# Fitting an antibody to a phage tail collar domain

The target, a Phage Tail Collar Domain from Chitinophaga: MPFGIPPGAVMAFSGKIADPDADGPADFETLIETYGWMVCDGRQLYAEDYPLLYQVIGPQYNKGLEPEGVFRLPDYRGYILCMTDMNSGNDPEAKARQRANGRPGSDVGTIQQPVGLAALRNGITTHPGNVYVYYIIKFI

The starting antibody Fv: VH: EVQLVESGGGLVQPGGSLRLSCAASGFLSVIPRISWVRQAPGKGLEWVATILIEDGSIYYLDSVKGRFTISRDSSKNTLYLQMNSLRAEDTAVYYCAPFAPGLRGYWGQGTLVTVSS VL: DIQMTQSPSSLSASVGDRVTITCKASQNISKSLAWYQQKPGKAPKTLIYLASNLQTGVPSRFSGSGSGTDFTLTISSLQPEDFATYFCLQRYSYPWTFGQGTKVEIK

The two are predicted to dock like this:
């Protein structure tokens, strides 16, 4: 589909996803896979099964012990997604961070550890009101 | 999740032909590999053929090469298995199955092919 | 062709038992092994892929391990719905081949 959402695009999804840890029959049907989307949960895939997605994201989310021909989805569970600086200078700490692969910088996939001050010491979380969703990735 | 449904089975004499259908509940294109797998009554599973949907490559079990042909009707979101020169040993329940682990998909219930005089 | 040998061919167990099924490949297949569950009169369903990865929606009492030639499916605490036949499949090379199956029965 020449004007569709490209593989590798990530979107917030507010619908229900079957709990992968639930015992017995699932209470929900996961419709997103029927439309070419998966939860960003770090699962392993065969590259030969998902050549378009692999061409876009490659092995950059691998943990280092994956067999040849295998790659991982990003694992975005519990994270807030931020855009890379792209040398704009808008993020003054961009060059100081370390990427998942150990190189300097803040490329796609870089994790920033939480930074808290007095609020964390007092056991009180200070953040804007927020709503929890799933992050899903287009695979075709 | 992706659902596949088989149809077209039946009783046929040796040397006869049948065409099995495999229809997808969503877009066929989200399933990168679709395979036909068969199970003779009371026996185990046997892989028959695989199509790679994106590039159209097809692989067959040696014993069915030249007799079975996979084809696709993209306008109807359906895959076919044309079975010619059928033999008694082809008697089985035939499943079309998505081989895309990581997707939450289900095999269909299968379609029975019986080859006998 | 790669031969897949399952052990045992059948076993009897009680609800709550730990069940172990093994699958041995005739040559190195890396981690290109999947486990399937089939109940009588039903189509198979995927449990495990890439030897150890739990398919989405499969209960966590199922686990897989192994690499190379020796693979194991484990059910940590057998439930009534787990009485079924289990198959391994290699997809390392064509032709893809299944093990002969292991029937798990109520004791």
């Amino acid at each position: 589909m020449p004007f569709g959402i490209p593989p590798g695009a990530v979107m917030a999804f507010s619908g229900k996803i079957a709990d992968p840890d639930a015992d017995g029959p699932a209470d929900f049907e996961t419709l997103i896979e029927t439309y070419g989307w998966m939860v960003c949960d770090g699962r392993q895939l065969y590259a030969e099964d998902y050549p378009l997605l692999y061409q876009v994201i490659g092995p950059q989310y691998n943990k280092g012990l994956e067999p040849e021909g295998v790659f991982r989805l990003p694992d975005y569970r519990g994270y807030i997604l931020c855009m890379t600086d792209m040398n704009s200078g808008n993020d003054p700490e961009a060059k100081a961070r370390q990427r998942a692969n150990g190189r300097p910088g803040s490329d796609v996939g870089t994790i920033q550890q939480p930074v808290g001050l007095a609020a964390l010491r007092n056991g009180i979380t200070t953040h804007p009101g927020n709503v929890y969703v799933y992050y899903i990735i287009k695979f075709i | 999740e992706v659902q596949l449904v088989e149809s077209g089975g039946g009783l046929v004499q040796p040397g006869g032909s049948l065409r099995l259908s495999c229809a997808a509940s969503g877009f066929l294109s989200v399933i990168p590999r679709i395979s036909w797998v068969r199970q003779a009554p009371g026996k185990g599973l046997e892989w028959v053929a695989t199509i790679l949907i994106e590039d159209g490559s097809i692989y067959y079990l040696d014993s069915v090469k030249g007799r079975f042909t996979i084809s696709r009707d993209s306008s109807k979101n359906t895959l076919y298995l044309q079975m010619n020169s059928l033999r008694a040993e082809d008697t089985a329940v035939y499943y079309c199955a998505p081989f895309a682990p990581g997707l939450r998909g289900y095999w269909g219930q299968g379609t029975l092919v019986t080859v006998s005089s | 062709d790669i031969q897949m040998t399952q052990s045992p061919s059948s076993l009897s167990a009680s609800v709550g038992d730990r069940v172990t099924i093994t699958c041995k490949a005739s040559q190195n297949i890396s981690k290109s092994l999947a486990w399937y569950q089939q109940k009588p009169g039903k189509a198979p369903k995927t449990l495990i892929y890439l030897a150890s990865n739990l398919q989405t929606g499969v209960p966590s009492r199922f686990s897989g391990s192994g690499s190379g030639t020796d693979f194991t499916l484990t059910i940590s605490s057998l439930q009534p719905e787990d009485f079924a036949t289990y198959f391994c499949l290699q997809r390392y090379s064509y032709p893809w081949t299944f093990g002969q199956g292991t029937k798990v029965e109520i004791k």

The site pairs an acidic patch, target E48 and D49, with nonpolar surfaces around Y46, P51, L52, F139 and I140. Antibody residues are marked heavy or light and numbered sequentially along each chain; all others are the target's. Every structure and outcome here comes from a prediction model, with nothing measured in the lab. Each step edits the baseline, the best design so far.

## Heavy CDR3 and its neighbors

What does heavy V30->I / heavy R104->L / light R91->K do? Computed binding goes down, and the model cannot place the antibody reliably. Heavy V30 in CDR1 rests on T34, F139 and I140, heavy R104 hydrogen-bonds to E33 through its backbone, and light R91 in CDR3 forms salt bridges with E48 and D49. Lysine keeps the charge but may not span both acids as arginine does.

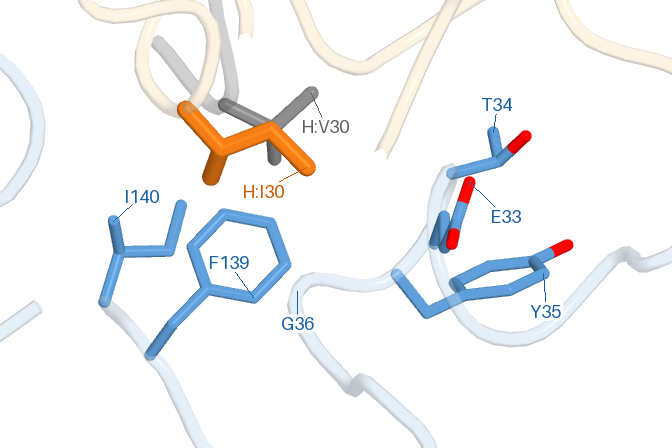
Heavy V30->I near target T34, F139 and I140, with the old side chain gray, the new one orange and the target blue. These views use one predicted model apiece and draw its polar contacts as dashes; some don't hold up in repeat predictions, and the text doesn't count them.

How does heavy R104->D / light L50->F fare? It underperforms in silico, with no dependable pose. Aspartate brings a negative charge near E33, while phenylalanine may crowd the spot where light L50, in CDR2, meets Y46 and V70.

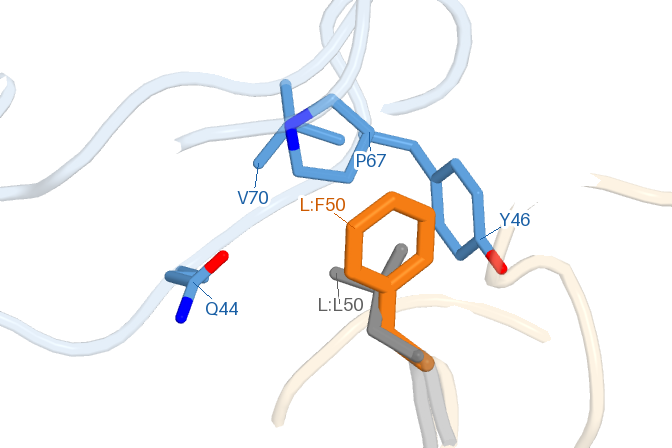
Light L50->F beside target Q44, Y46 and V70.

What about heavy G102->V / heavy L103->V / heavy R104->Y / light L50->S? The set is computed to be unfavorable, and its placement is uncertain. Heavy G102 makes a backbone hydrogen bond to R43 that a branched residue could strain. Shortening both leucines may also cost packing, including that of heavy L103 against E33, M38 and F139.

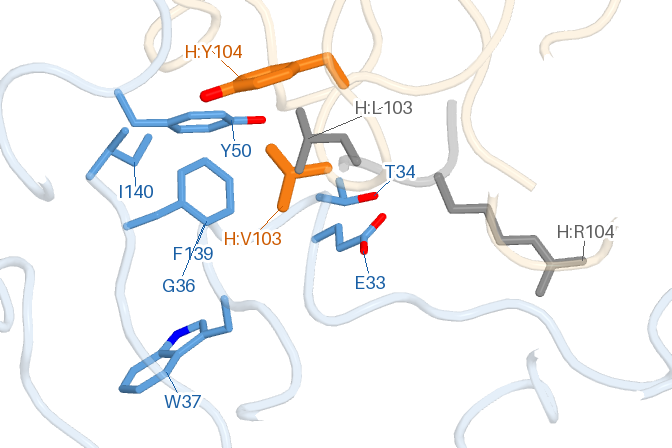
Heavy L103->V / R104->Y near target E33, T34 and F139.

## Around the acidic patch

What happens with heavy R33->N / L52->F / E54->I? Computed binding goes up, making this the new baseline. Heavy N33 trades the arginine's salt bridges to E48 and D49 for a hydrogen bond to D49. In CDR2, heavy F52 reaches E48, where leucine had no steady contact. Heavy I54 settles against P51, L52 and I140, a nonpolar surface that plausibly suits it better than glutamate.

Light Y94 also gains a hydrogen bond to E48, while light Y49 and light N53 lose theirs to Q44. No single edit can take the credit.

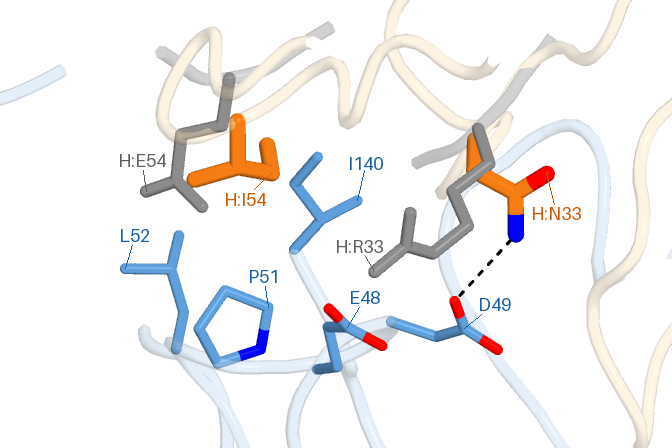
Heavy E54->I / R33->N with target E48, D49, P51, L52 and I140.

Where does heavy F99->I / heavy A100->V / light S30->D / light R91->K lead? To a large fall in computed binding and no trustworthy pose. The first three positions only graze the target, so losing the salt-bridging light R91 is a natural suspect, though changes to the shape of heavy CDR3 could matter too.

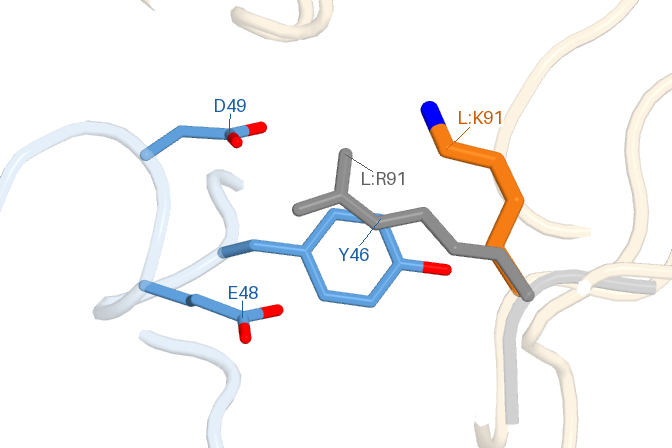
Light R91->K beside target Y46, E48 and D49.

And heavy P32->H / heavy I54->V / heavy A100->H / light L50->A? This underperforms badly in silico, leaving the pose unresolved. Histidines may be too bulky next to D49 and Y50, where heavy P32 fits. Valine and alanine offer less surface to the P51 and Y46 patches, respectively.

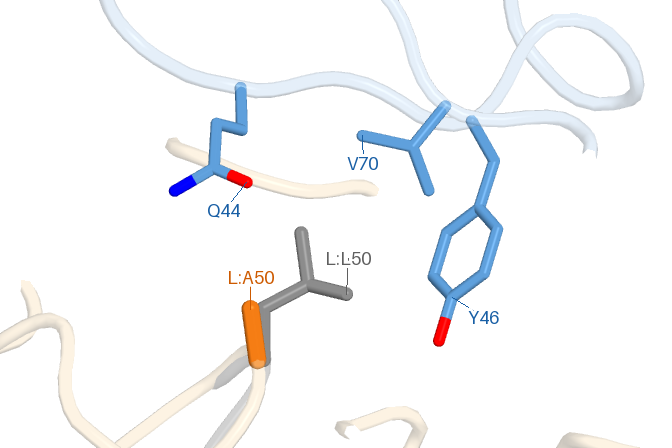
Light L50->A near target Q44, Y46 and V70.

What comes of heavy F27->L / heavy P101->L / light R91->V? It is computed to be strongly unfavorable, without a reliable pose. Heavy F27 touches T34, while heavy P101 lies against Y46 and hydrogen-bonds to Y50 through its backbone. Removing proline may loosen the loop, and valine cannot replace the salt bridges of light R91.

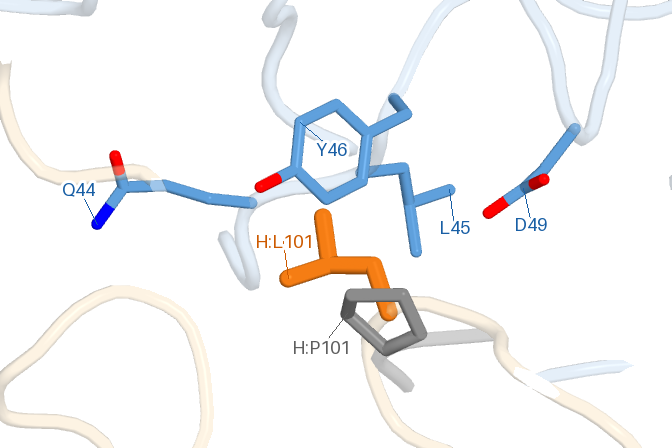
Heavy P101->L near target Q44, Y46 and D49.

## The rim and the loops behind it

How does heavy F27->Y / D55->S compare? It outperforms the baseline in silico and replaces it. Heavy Y27 loses the T34 contact, heavy position 55 has no steady contact before or after, and heavy A100 now packs against D49. The contacts explain little, though shedding a negative charge near an acidic target may help.

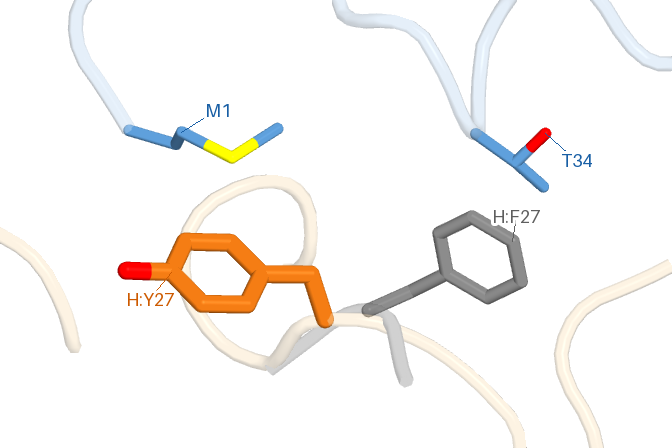
Heavy F27->Y with target M1 and T34.

What follows from heavy Y27->H / heavy N33->M / light R91->A / light Y94->N? Computed binding drops sharply, and no convincing pose emerges. Three of the edits replace partners of E48 and D49. Methionine and alanine cannot supply the same polar bonds, and asparagine may be too short to stand in for light Y94.

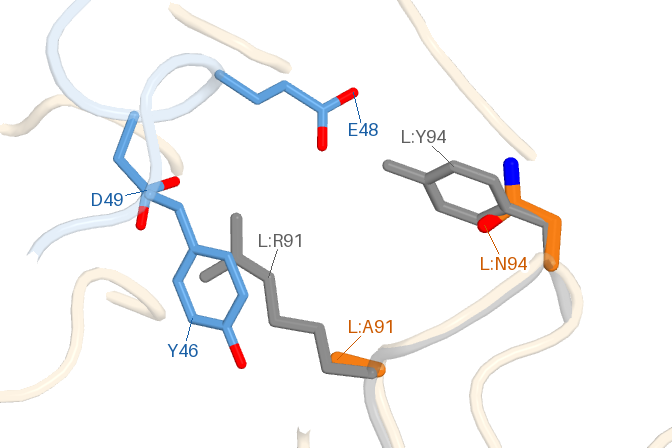
Light R91->A / Y94->N beside target Y46, E48 and D49.

What is the effect of heavy F52->R / F99->R / A100->K / R104->K? The combination is computed to be very unfavorable, with an uncertain pose. Positive charge seems a match for E48 and D49, but these long side chains may not fit where heavy F52 and heavy A100 pack. Heavy R104, by now salt-bridged to E29 and E33, is replaced as well.

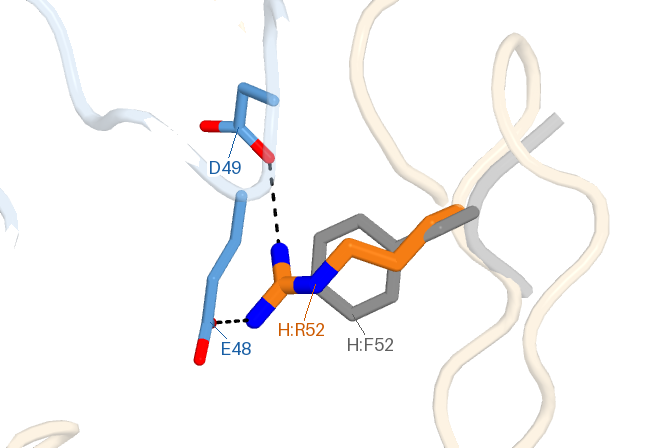
Heavy F52->R near target E48 and D49.

How about heavy Y27->F / heavy S29->N / heavy F99->L / light S30->D? Computed binding rises, and these edits are carried forward. In the two CDR1 loops, heavy N29 packs against I140 and light D30 against P67, both only brushed by the serines. Heavy F27 and heavy L99 make no steady contact. The added rim packing may outweigh two lost bonds, from heavy P101 to Y50 and from heavy R104 to E29.

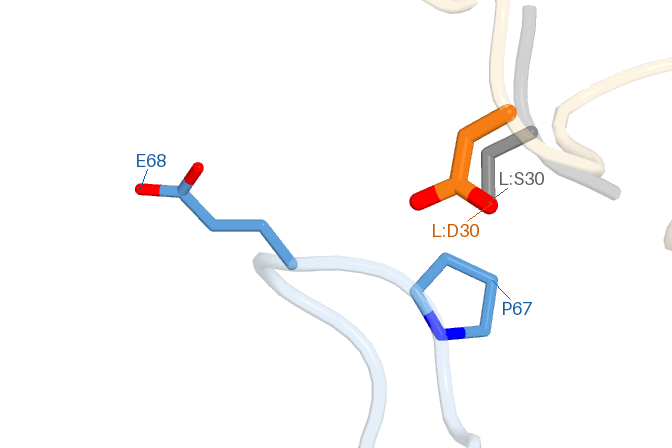
Light S30->D beside target P67 and E68.

## The light chain's side of the site

What does heavy I31->F / light Y49->L / light Y94->R bring? Computed binding is essentially unchanged, so the baseline stays. Light R94 turns a hydrogen bond with E48 into a salt bridge, with no net gain for the set. Heavy position 31 stays off the target, and light framework position 49 loses its faint contact with R43 and Q44.

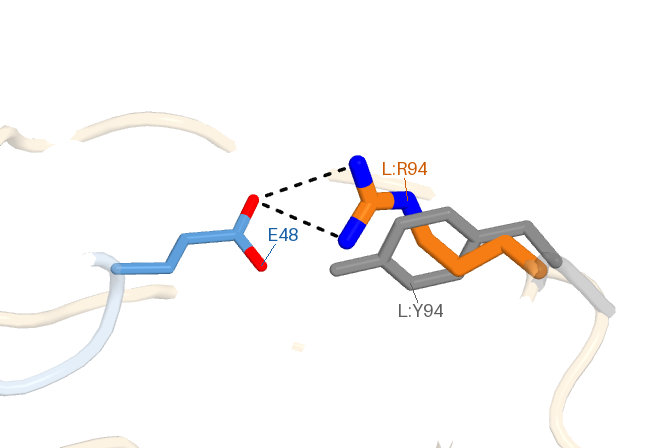
Light Y94->R with target E48.

And heavy G105->L / light Y49->L / light Y94->R? It performs about level with the baseline and is not kept. Heavy position 105 has no steady contact either way, though heavy F27 picks up T34 and heavy I54 picks up Y50. Light R94 again pairs with E48, but light R91 loses that salt bridge, so the arginines may compete.

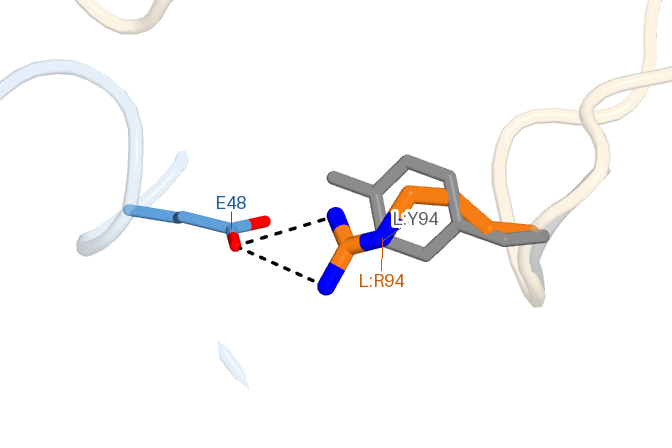
Light Y94->R next to target E48.

What happens with light Y49->L / S52->D? The pair is computed to be neutral and is set aside. Neither new residue engages the target steadily, although heavy P101 regains its backbone bond to Y50. Light Y49 seems to contribute little in this pose.

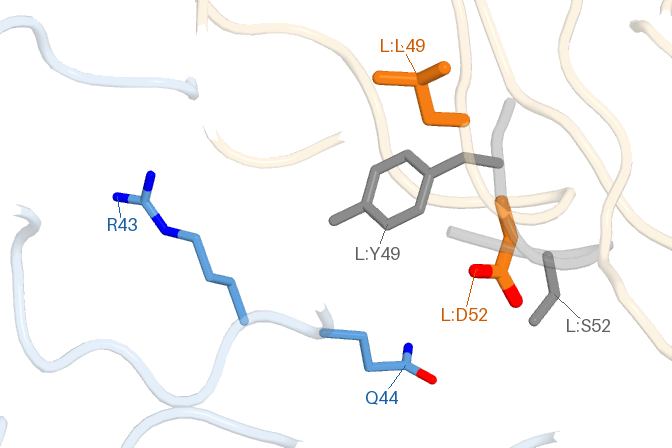
Light Y49->L / S52->D near target R43 and Q44.

How does heavy P32->N / heavy R104->N / light K31->R / light L50->R turn out? Computed binding goes down steeply, and the model finds no pose it trusts. Heavy P32 packs against D49 and Y50, and heavy R104 now makes a salt bridge with D21 that asparagine cannot. Light K31 rests on P67, and arginine at light position 50 puts a charge against the largely nonpolar Y46 and V70.

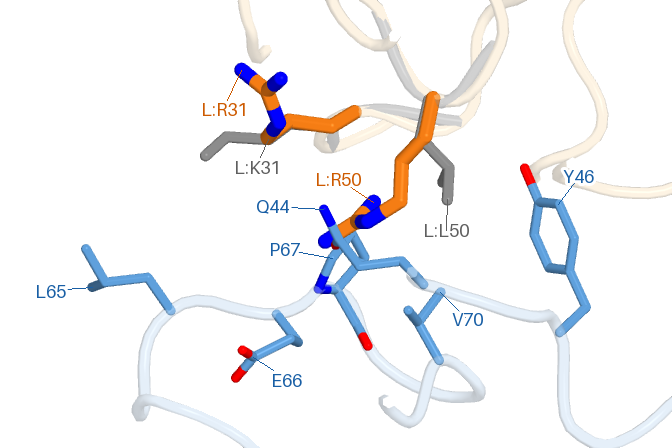
Light L50->R / K31->R near target Q44, Y46, P67 and V70.

## What the target wants

The best design carries heavy S29->N / R33->N / L52->F / E54->I / D55->S / F99->L and light S30->D. It far outperforms the start in silico, with moderate confidence in its predicted interface.

Its sequence: VH: EVQLVESGGGLVQPGGSLRLSCAASGFLNVIPNISWVRQAPGKGLEWVATIFIISGSIYYLDSVKGRFTISRDSSKNTLYLQMNSLRAEDTAVYYCAPLAPGLRGYWGQGTLVTVSS VL: DIQMTQSPSSLSASVGDRVTITCKASQNIDKSLAWYQQKPGKAPKTLIYLASNLQTGVPSRFSGSGSGTDFTLTISSLQPEDFATYFCLQRYSYPWTFGQGTKVEIK

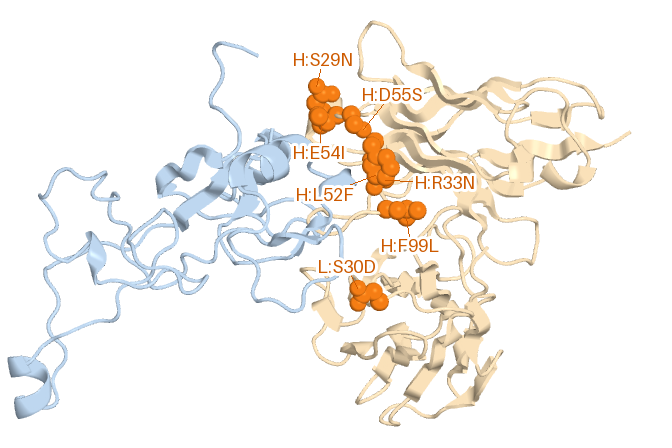
The final complex, with the target pale blue, the binder pale orange and side chains that differ from the start as orange spheres.

At target E48 and D49, the predictions favor one arginine, light R91, supported by hydrogen bonds from heavy N33 and light Y94 and by the ring of heavy F52. Around this patch they favor fitted nonpolar side chains: heavy I54 on P51, L52 and I140, heavy V30 on T34 and F139, heavy P32 on Y50, and heavy P101 and light L50 on Y46. Heavy G102 supplies a backbone bond to R43, heavy R104 pairs with a nearby acid, and heavy N29 and light D30 fill out the rim.

The predictions argue against piling positive charge onto the acidic patch, and against replacing light R91, light L50, heavy R104 or the two interface prolines. Every variant that changed one of these fared worse, though always alongside other edits, so their individual importance remains an inference.